# Fitting a nanobody to a four-helix bundle

A glutamate projects from a helix of the target, a four-helix bundle protein from Flavobacteriaceae. Its carboxylate can accept hydrogen bonds, while its carbon stem offers a surface for packing. We follow a nanobody directed at this site as substitutions are tried on the best design so far, called the current lead. All structures and binding outcomes here are computed, not measured.

Target sequence: MKDQKFDLEDRLVDFAVSAAIFCRDLPNDSVGVYYGNQLLRSSGSAALNFGELQGTNSDRDFIHKAGLSLKELKESRVNLKILKKLEYANTQKSEGLQDEAEQLIKIIATIIKNKKG

Starting nanobody: QLQLVESGGGLVQAGGSLRLSCTASGRIYLAGWFRQGPGKEREFVARINWSLGSTYYADSVKGRFTISRDNAKNTLYLQMNSLKSEDTAVYYCAAIGPGEARASWSQFSWGKGTRVTVSS

In silico complex, binder last:
Amino acid sequence: MKDQKFDLEDRLVDFAVSAAIFCRDLPNDSVGVYYGNQLLRSSGSAALNFGELQGTNSDRDFIHKAGLSLKELKESRVNLKILKKLEYANTQKSEGLQDEAEQLIKIIATIIKNKKG
Amino acid sequence: QLQLVESGGGLVQAGGSLRLSCTASGRIYLAGWFRQGPGKEREFVARINWSLGSTYYADSVKGRFTISRDNAKNTLYLQMNSLKSEDTAVYYCAAIGPGEARASWSQFSWGKGTRVTVSS
Repeated sequence: MKDQKFDLEDRLVDFAVSAAIFCRDLPNDSVGVYYGNQLLRSSGSAALNFGELQGTNSDRDFIHKAGLSLKELKESRVNLKILKKLEYANTQKSEGLQDEAEQLIKIIATIIKNKKG
Repeated sequence: QLQLVESGGGLVQAGGSLRLSCTASGRIYLAGWFRQGPGKEREFVARINWSLGSTYYADSVKGRFTISRDNAKNTLYLQMNSLKSEDTAVYYCAAIGPGEARASWSQFSWGKGTRVTVSS
């Protein structure tokens, strides 16, 4: 079976892709451009930082990289809340992204807690 | 642990269609379909994330197969159109519930599979 790290890394990649598609649909004004660019960066960085966990050499390095991914997910969640309150995007899509971000935050926080032992 | 039951398999002629179902004992968050043909390793077919609504397909089935869901019934579907003999396999659903993470698909909850035979 060729999907050994598929579950969580793929969830983060799927989140980043869904966020990017969401950003393409935002209004092309200064507010939409600002929050769209920030969301694109944070959601992409969450996936990239998580993807580096397999290359870590110590528990400390693992916790650090996972912490970066967690920070980016929390930033993404706040950004999505702002965009929803601004009524800048499709409500159903923004709520789905927020729900997935919440789930990923909980999962990664638990992974970090368990690693600290 | 989710309990998963596949149904809808059977014998179908090439070019035909078939719809598989996978009913879960509880809420699904991330799920997919896999298949194992005669003498082959199990391979990915399609996946869906409940909250994102995102779907992804193996190249061999793109444009022919559609993964979908019914949230009220905790049920995952695979609509298979334009079936070919190489689609003959046992089809398995796999899923995790909300808040779960696993290192690989082998750690998911799995059904027992449903057999699809495509005759020429």

Numbering is sequential along each chain and follows no antibody scheme. At the start, binder Tyr29 and Asn49 hydrogen-bond to that glutamate, target Glu100. Binder Arg47 forms a salt bridge with target Asp14, and binder Leu52 nestles among target Asp14, Phe15, Ser18, Leu97 and Glu100. Every substitution below is in the binder.

## Design 1: Tyr29Thr

Tyr29 hydrogen-bonds to target Glu100 and rests against Gln103. The predicted effect of Tyr29Thr is to strengthen binding, and this design becomes the current lead.

Threonine only grazes target Arg11 and Gln103, but binder Ser51 now meets target Glu100, and binder Ser104 and Ser106 hydrogen-bond to target Asp3. A smaller side chain may let the other loops settle closer.

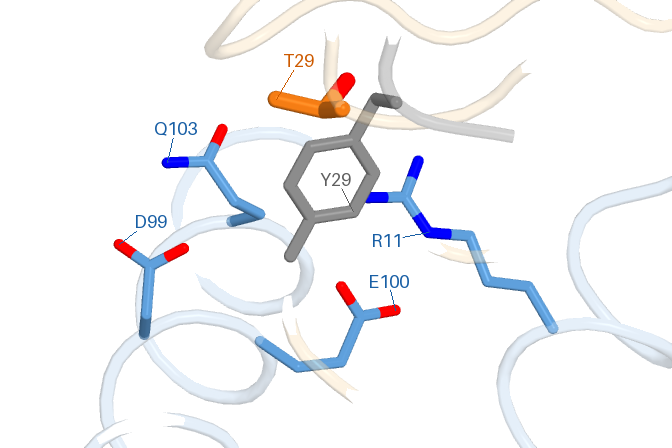
Tyr29Thr, with the old side chain in gray, the new in orange, and target Arg11, Asp99, Glu100 and Gln103 in blue. Throughout, dashed lines are the polar contacts of just the one model drawn; the text goes by what most predictions agree on, which may be fewer bonds.

## Design 2: Arg47Met, Ser51Arg and Ser104Asn

Arg47 pairs with target Asp14 and touches Phe6. Ser51 lies against target Gly96, Asp99 and Glu100, hydrogen-bonding to Asp99, while Ser104 bonds to target Asp3. Were the binder to take on these substitutions, the predicted result would be a large loss of binding.

No reliable complex emerges. Methionine cannot keep the salt bridge, a plausible cause, but the substitutions cannot be judged separately.

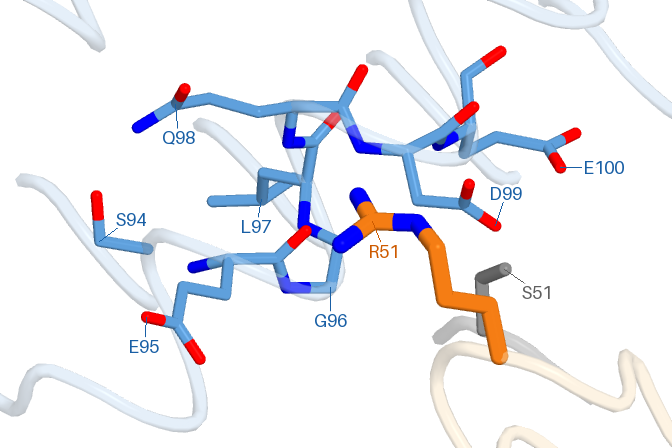
Ser51Arg laid onto the earlier pose, beside target residues Ser94 through Glu100.

## Design 3: Ser51Thr

Here Ser51, the partner of target Asp99, changes alone. The variant is predicted to bind far less strongly than the current lead.

Threonine bonds to target Glu100 instead. Binder Leu52 loses target Asp14, and the backbone of binder Gly99 releases target Gln103. A branch so near the backbone may fit poorly against this helix.

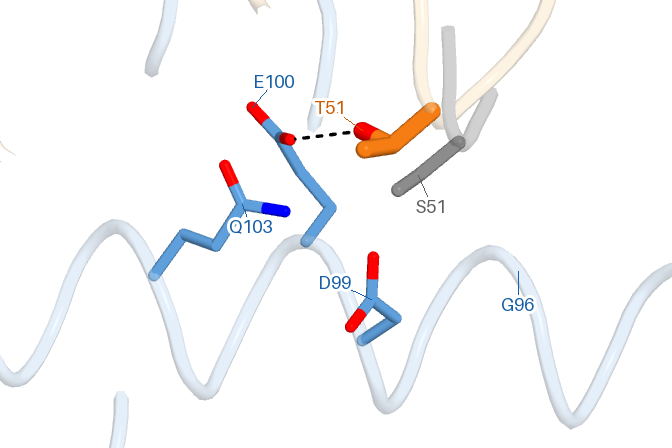
Ser51Thr with target Gly96, Asp99, Glu100 and Gln103.

## Design 4: Ser51Arg, Ser104Thr and Ser106Arg

Ser51 bonds to target Asp99, while Ser104 and the backbone of Ser106 bond to target Asp3. What these substitutions do to modelled binding is weaken it.

Arg51 touches target Asp99 without forming a salt bridge, Thr104 brushes target Phe6, and Arg106 finds no lasting partner. The added positive charge apparently fails to repay the lost hydrogen bonds.

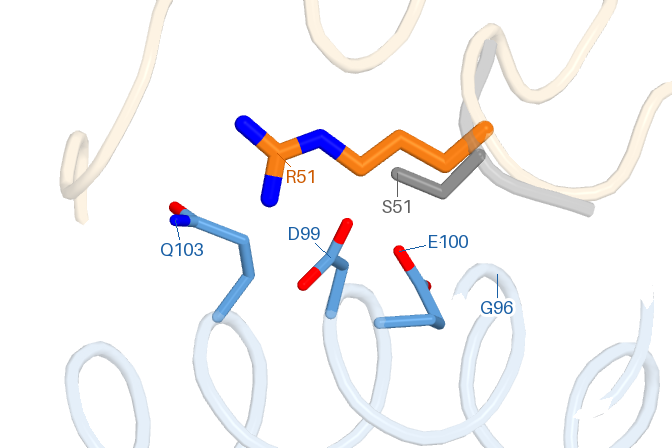
Ser51Arg with target Gly96, Asp99, Glu100 and Gln103.

## Design 5: Arg47Phe, Ser54Asn and Trp105Leu

Arg47 pairs with target Asp14, and Ser54 skims target Ser18. Trp105 lies along target Gln4, Lys5 and Phe6, bonding backbone to backbone with Gln4. Adopting these substitutions would be expected to cost a great deal of binding.

The variant cannot be placed with confidence. Losing both the charge pair and the broad indole surface could explain this, though no substitution is isolated.

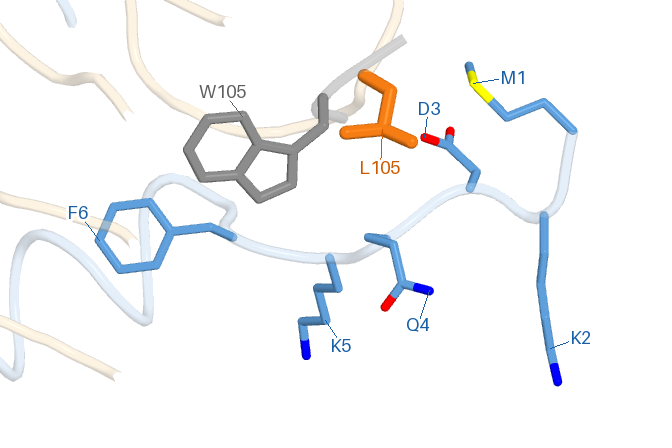
Trp105Leu laid onto the earlier pose, beside target residues Met1 through Phe6.

## Design 6: Ser104Arg

Ser104 hydrogen-bonds to Asp3 near the target's N terminus. With arginine here, the nanobody is predicted to bind about as strongly as the current lead, which is retained.

Arg104 only grazes target Phe6, and the bonds to Asp3 disappear. New contacts may compensate, including binder Leu30 against target Arg11 and a backbone bond between binder Ala103 and target Leu8.

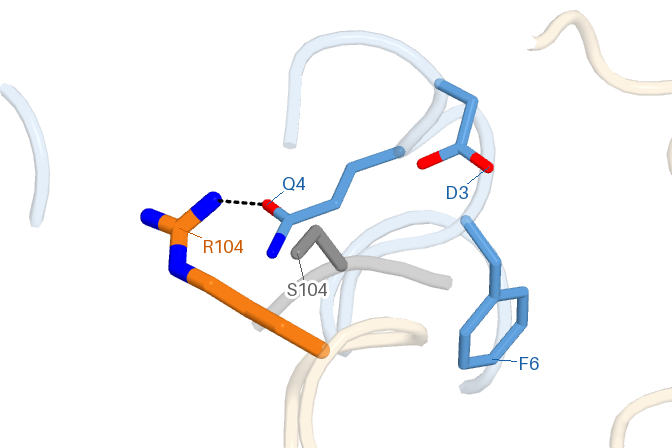
Ser104Arg with target Asp3, Gln4 and Phe6.

## Design 7: Ser51Gly

Ser51Gly removes the side chain that bonds to target Asp99. Its computed effect is to leave binding about as it is, and serine stays.

Glycine makes only faint contact with target Gly96, Leu97 and Asp99. The serine hydroxyl thus seems dispensable, which suggests that threonine's problem is its shape.

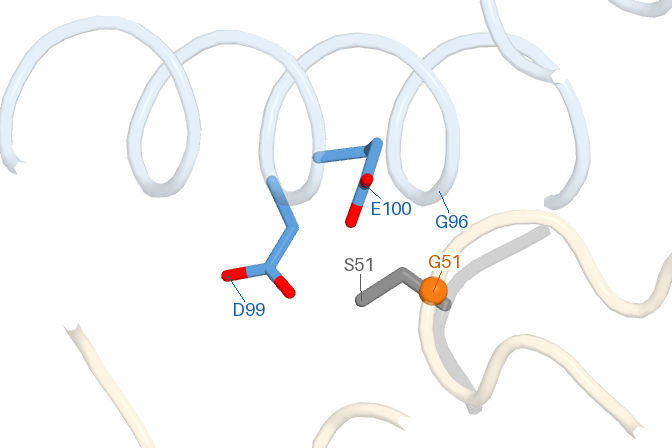
Ser51Gly with target Gly96, Asp99 and Glu100.

## Design 8: Gly99Asp

Binder Gly99 hydrogen-bonds through its backbone to target Gln103. Taking on aspartate brings a predicted improvement in binding, so Gly99Asp joins Tyr29Thr in the current lead.

The aspartate has no steady target partner, but the nanobody shifts. Binder Leu30 meets target Arg11, binder Ala103 meets target Leu8, and binder Trp105 bonds to the backbone of target Phe6, while the bonds to target Asp3 vanish. Replacing flexible glycine may favor a different loop shape.

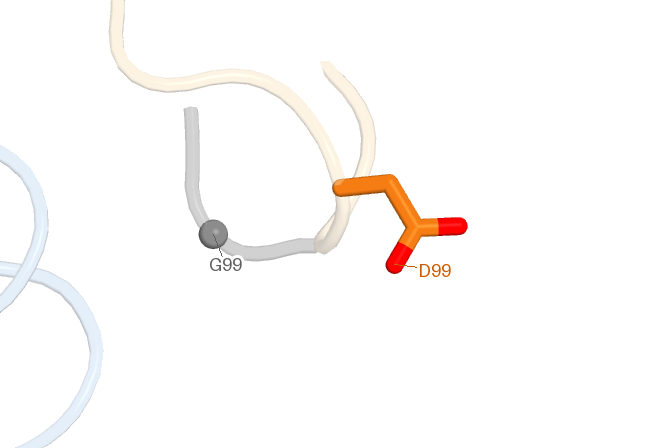
Gly99Asp, with the old binder laid onto the new pose and no target residue close enough to draw.

## Design 9: Asn49Asp

Asn49 hydrogen-bonds to target Glu100. The Asn49Asp variant is predicted to bind much more weakly than the current lead.

No dependable pose is found. The substitution preserves size but turns a hydrogen-bond donor into a negative charge, which probably repels the glutamate.

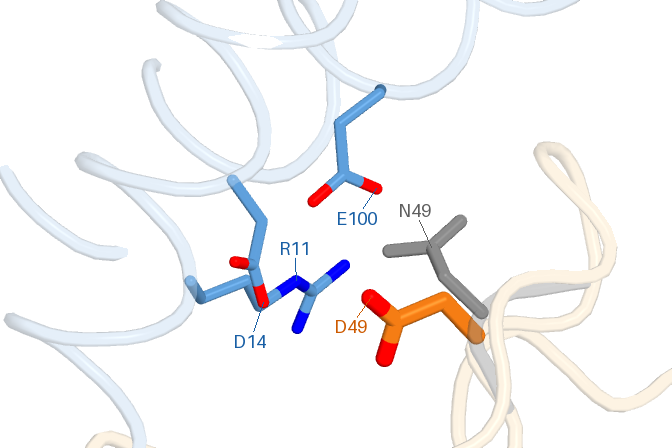
Asn49Asp with target Arg11, Asp14 and Glu100.

## Design 10: Ser54Thr, Glu100Asp and Arg102Met

Ser54 skims target Ser18, Arg102 skims target Ile107, and the binder's own Glu100 has no lasting target contact. Together, the substitutions sharply weaken predicted binding.

Thr54 lightly touches target Asp14 and Ser18, while binder Asp100 and Met102 hold no steady contact. These small differences do not explain the loss.

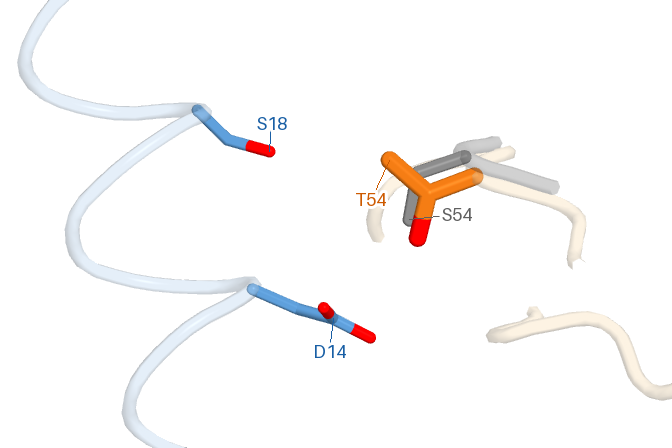
Ser54Thr with target Asp14 and Ser18.

## Design 11: Ser51Asn, Ser54Thr and Arg102Met

In the current lead, Ser51 bonds to target Asp99 and Gln103, while Ser54 and Arg102 graze target Ser18 and Ile107, respectively. With these substitutions, the expected result is better binding, and all three are carried forward.

Asn51 lies against target Asp99 and Glu100, bonding to the latter, while Thr54 and Met102 remain peripheral. The backbones of binder Gly97 and Glu100 gain bonds to target Gln103, and binder Phe34 meets target Met1. An amide donor plausibly suits this acidic patch. However, this design differs from Design 10 at binder positions 51 and 100, so asparagine cannot take sole credit.

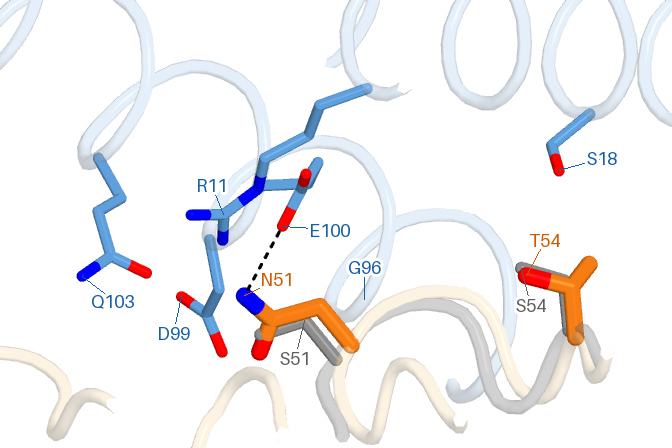
Ser51Asn and Ser54Thr with target Arg11, Ser18, Gly96, Asp99, Glu100 and Gln103.

## Design 12: Ile96Leu

Ile96 makes only glancing contact with target Arg11 and Gln103. In the model, the leucine variant binds far less strongly than the current lead.

Leu96 has no steady contact, and the hydrogen bonds rearrange. Binder Thr29 and Gly97 lose theirs to target Gln103, while the backbone of binder Pro98 switches from target Lys106 to Gln103. Isoleucine may serve to brace the loop.

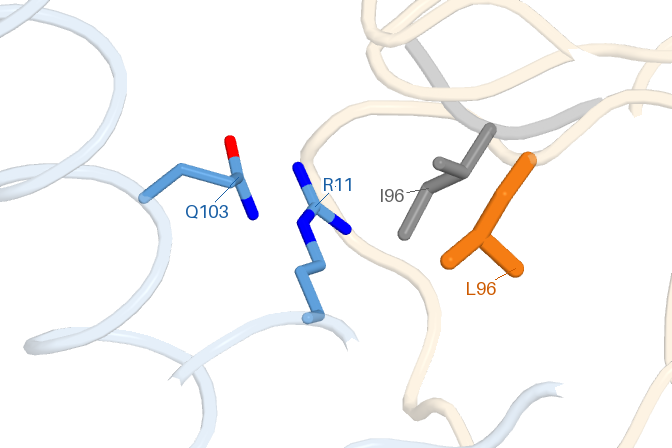
Ile96Leu with target Arg11 and Gln103.

## Design 13: Met102Pro

Met102 brushes target Ile107. What Met102Pro does to predicted binding is weaken it greatly.

Proline still brushes Ile107, but binder Ala103 loses target Leu8, and binder Trp110 loses target Met1. The proline ring probably constrains the backbone in a way that arginine and methionine do not.

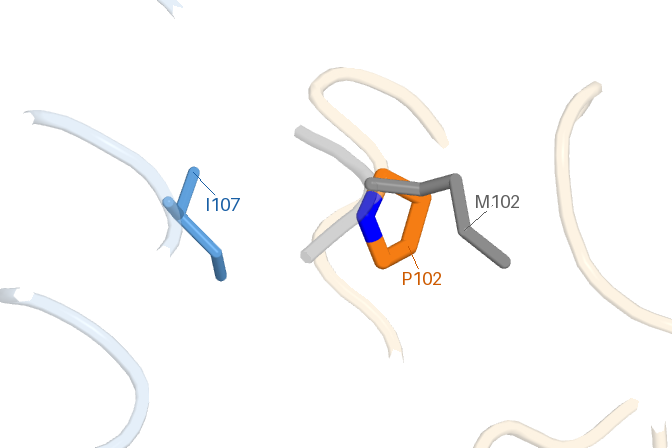
Met102Pro with target Ile107.

## Design 14: Arg47Val, Tyr56Asn and Pro98Phe

Arg47 and Tyr56 both engage target Asp14, and the backbone of Pro98 bonds to target Lys106. Were the binder to adopt this set, computed binding would fall steeply.

There is no trustworthy pose to inspect. Every design replacing Arg47 has fared this way, suggesting that its salt bridge matters, although other substitutions always accompany the change.

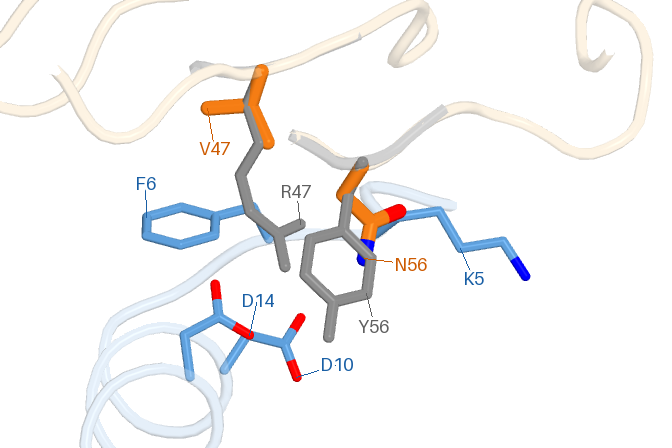
Arg47Val and Tyr56Asn laid onto the earlier pose, beside target Lys5, Phe6, Asp10 and Asp14.

## Design 15: Tyr56Phe

Tyr56 rests against target Asp14, and Tyr56Phe removes only its hydroxyl. This variant is expected to bind far more weakly than the current lead.

Phe56 makes no steady contact. Binder Thr29 and Gly97 also lose their bonds to target Gln103, as does binder Pro98 to target Lys106. The polar hydroxyl may help seat the ring beside the aspartate and steady the wider interface.

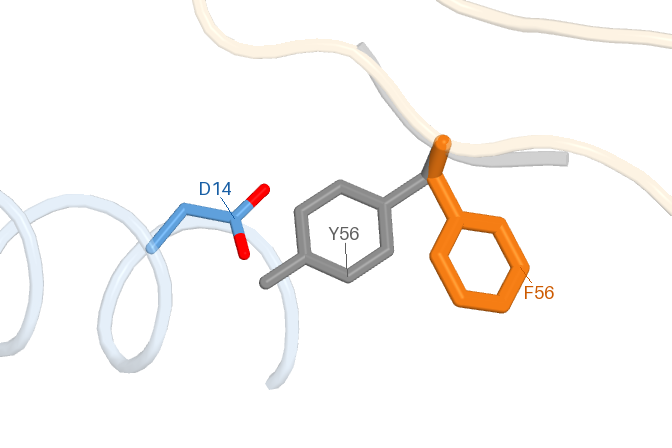
Tyr56Phe with target Asp14.

## Design 16: Thr29Tyr

Thr29 now touches and hydrogen-bonds to target Gln103. The predicted effect of restoring the original tyrosine is to weaken binding, so threonine stays.

Tyr29 leans on target Arg11 and the pose shifts. Despite new bonds elsewhere, binder Arg47 loses its salt bridge to target Asp14, and binder Asn49 its bond to target Glu100. As in Design 1, the smaller residue seems to fit better.

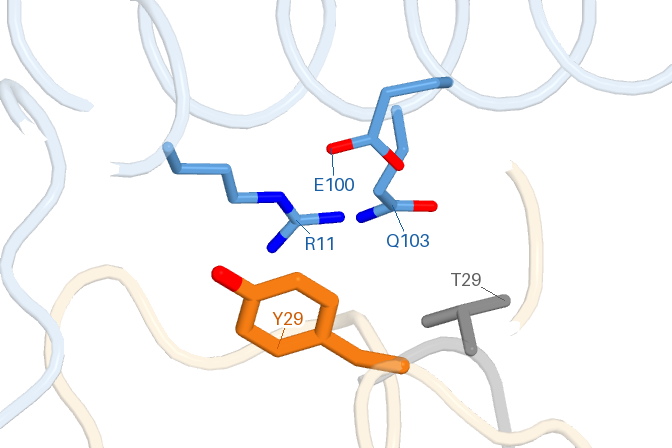
Thr29Tyr with target Arg11, Glu100 and Gln103.

## What this target wants from a binder

Design 11 is the best overall and is predicted to bind far better than the starting nanobody, with a confidently modelled interface. It carries Tyr29Thr, Ser51Asn, Ser54Thr, Gly99Asp and Arg102Met.

Final nanobody: QLQLVESGGGLVQAGGSLRLSCTASGRITLAGWFRQGPGKEREFVARINWNLGTTYYADSVKGRFTISRDNAKNTLYLQMNSLKSEDTAVYYCAAIGPDEAMASWSQFSWGKGTRVTVSS

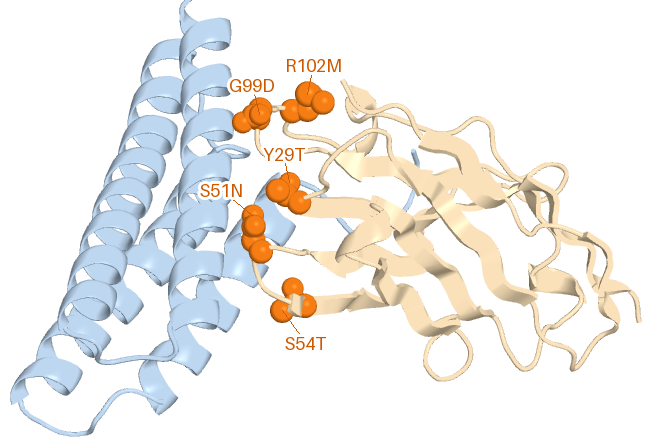
The final complex, with the target in pale blue, the binder in pale orange, and side chains that differ from the start as orange spheres.

The predictions favor polar partners for the target's acidic residues: binder Arg47 and Tyr56 at target Asp14, and the neutral donors Asn49 and Asn51 at target Glu100. Between these sites, binder Leu52 supplies hydrophobic packing against target Phe15 and Leu97, though it is never varied.

They also favor a small, polar threonine at binder position 29, and a long loop that presents its backbone to target Gln103 and Lys106 and its alanines to target Ile107 and Leu8. Binder Ile96 and Asp99 appear to support that loop despite making little contact themselves.

In the binder, the predictions argue against a negative charge at 49, threonine at 51, tyrosine at 29, phenylalanine at 56, leucine at 96 and proline at 102. Replacing Arg47 or placing arginine at 51 also looks unfavorable, though that evidence comes only from combined substitutions.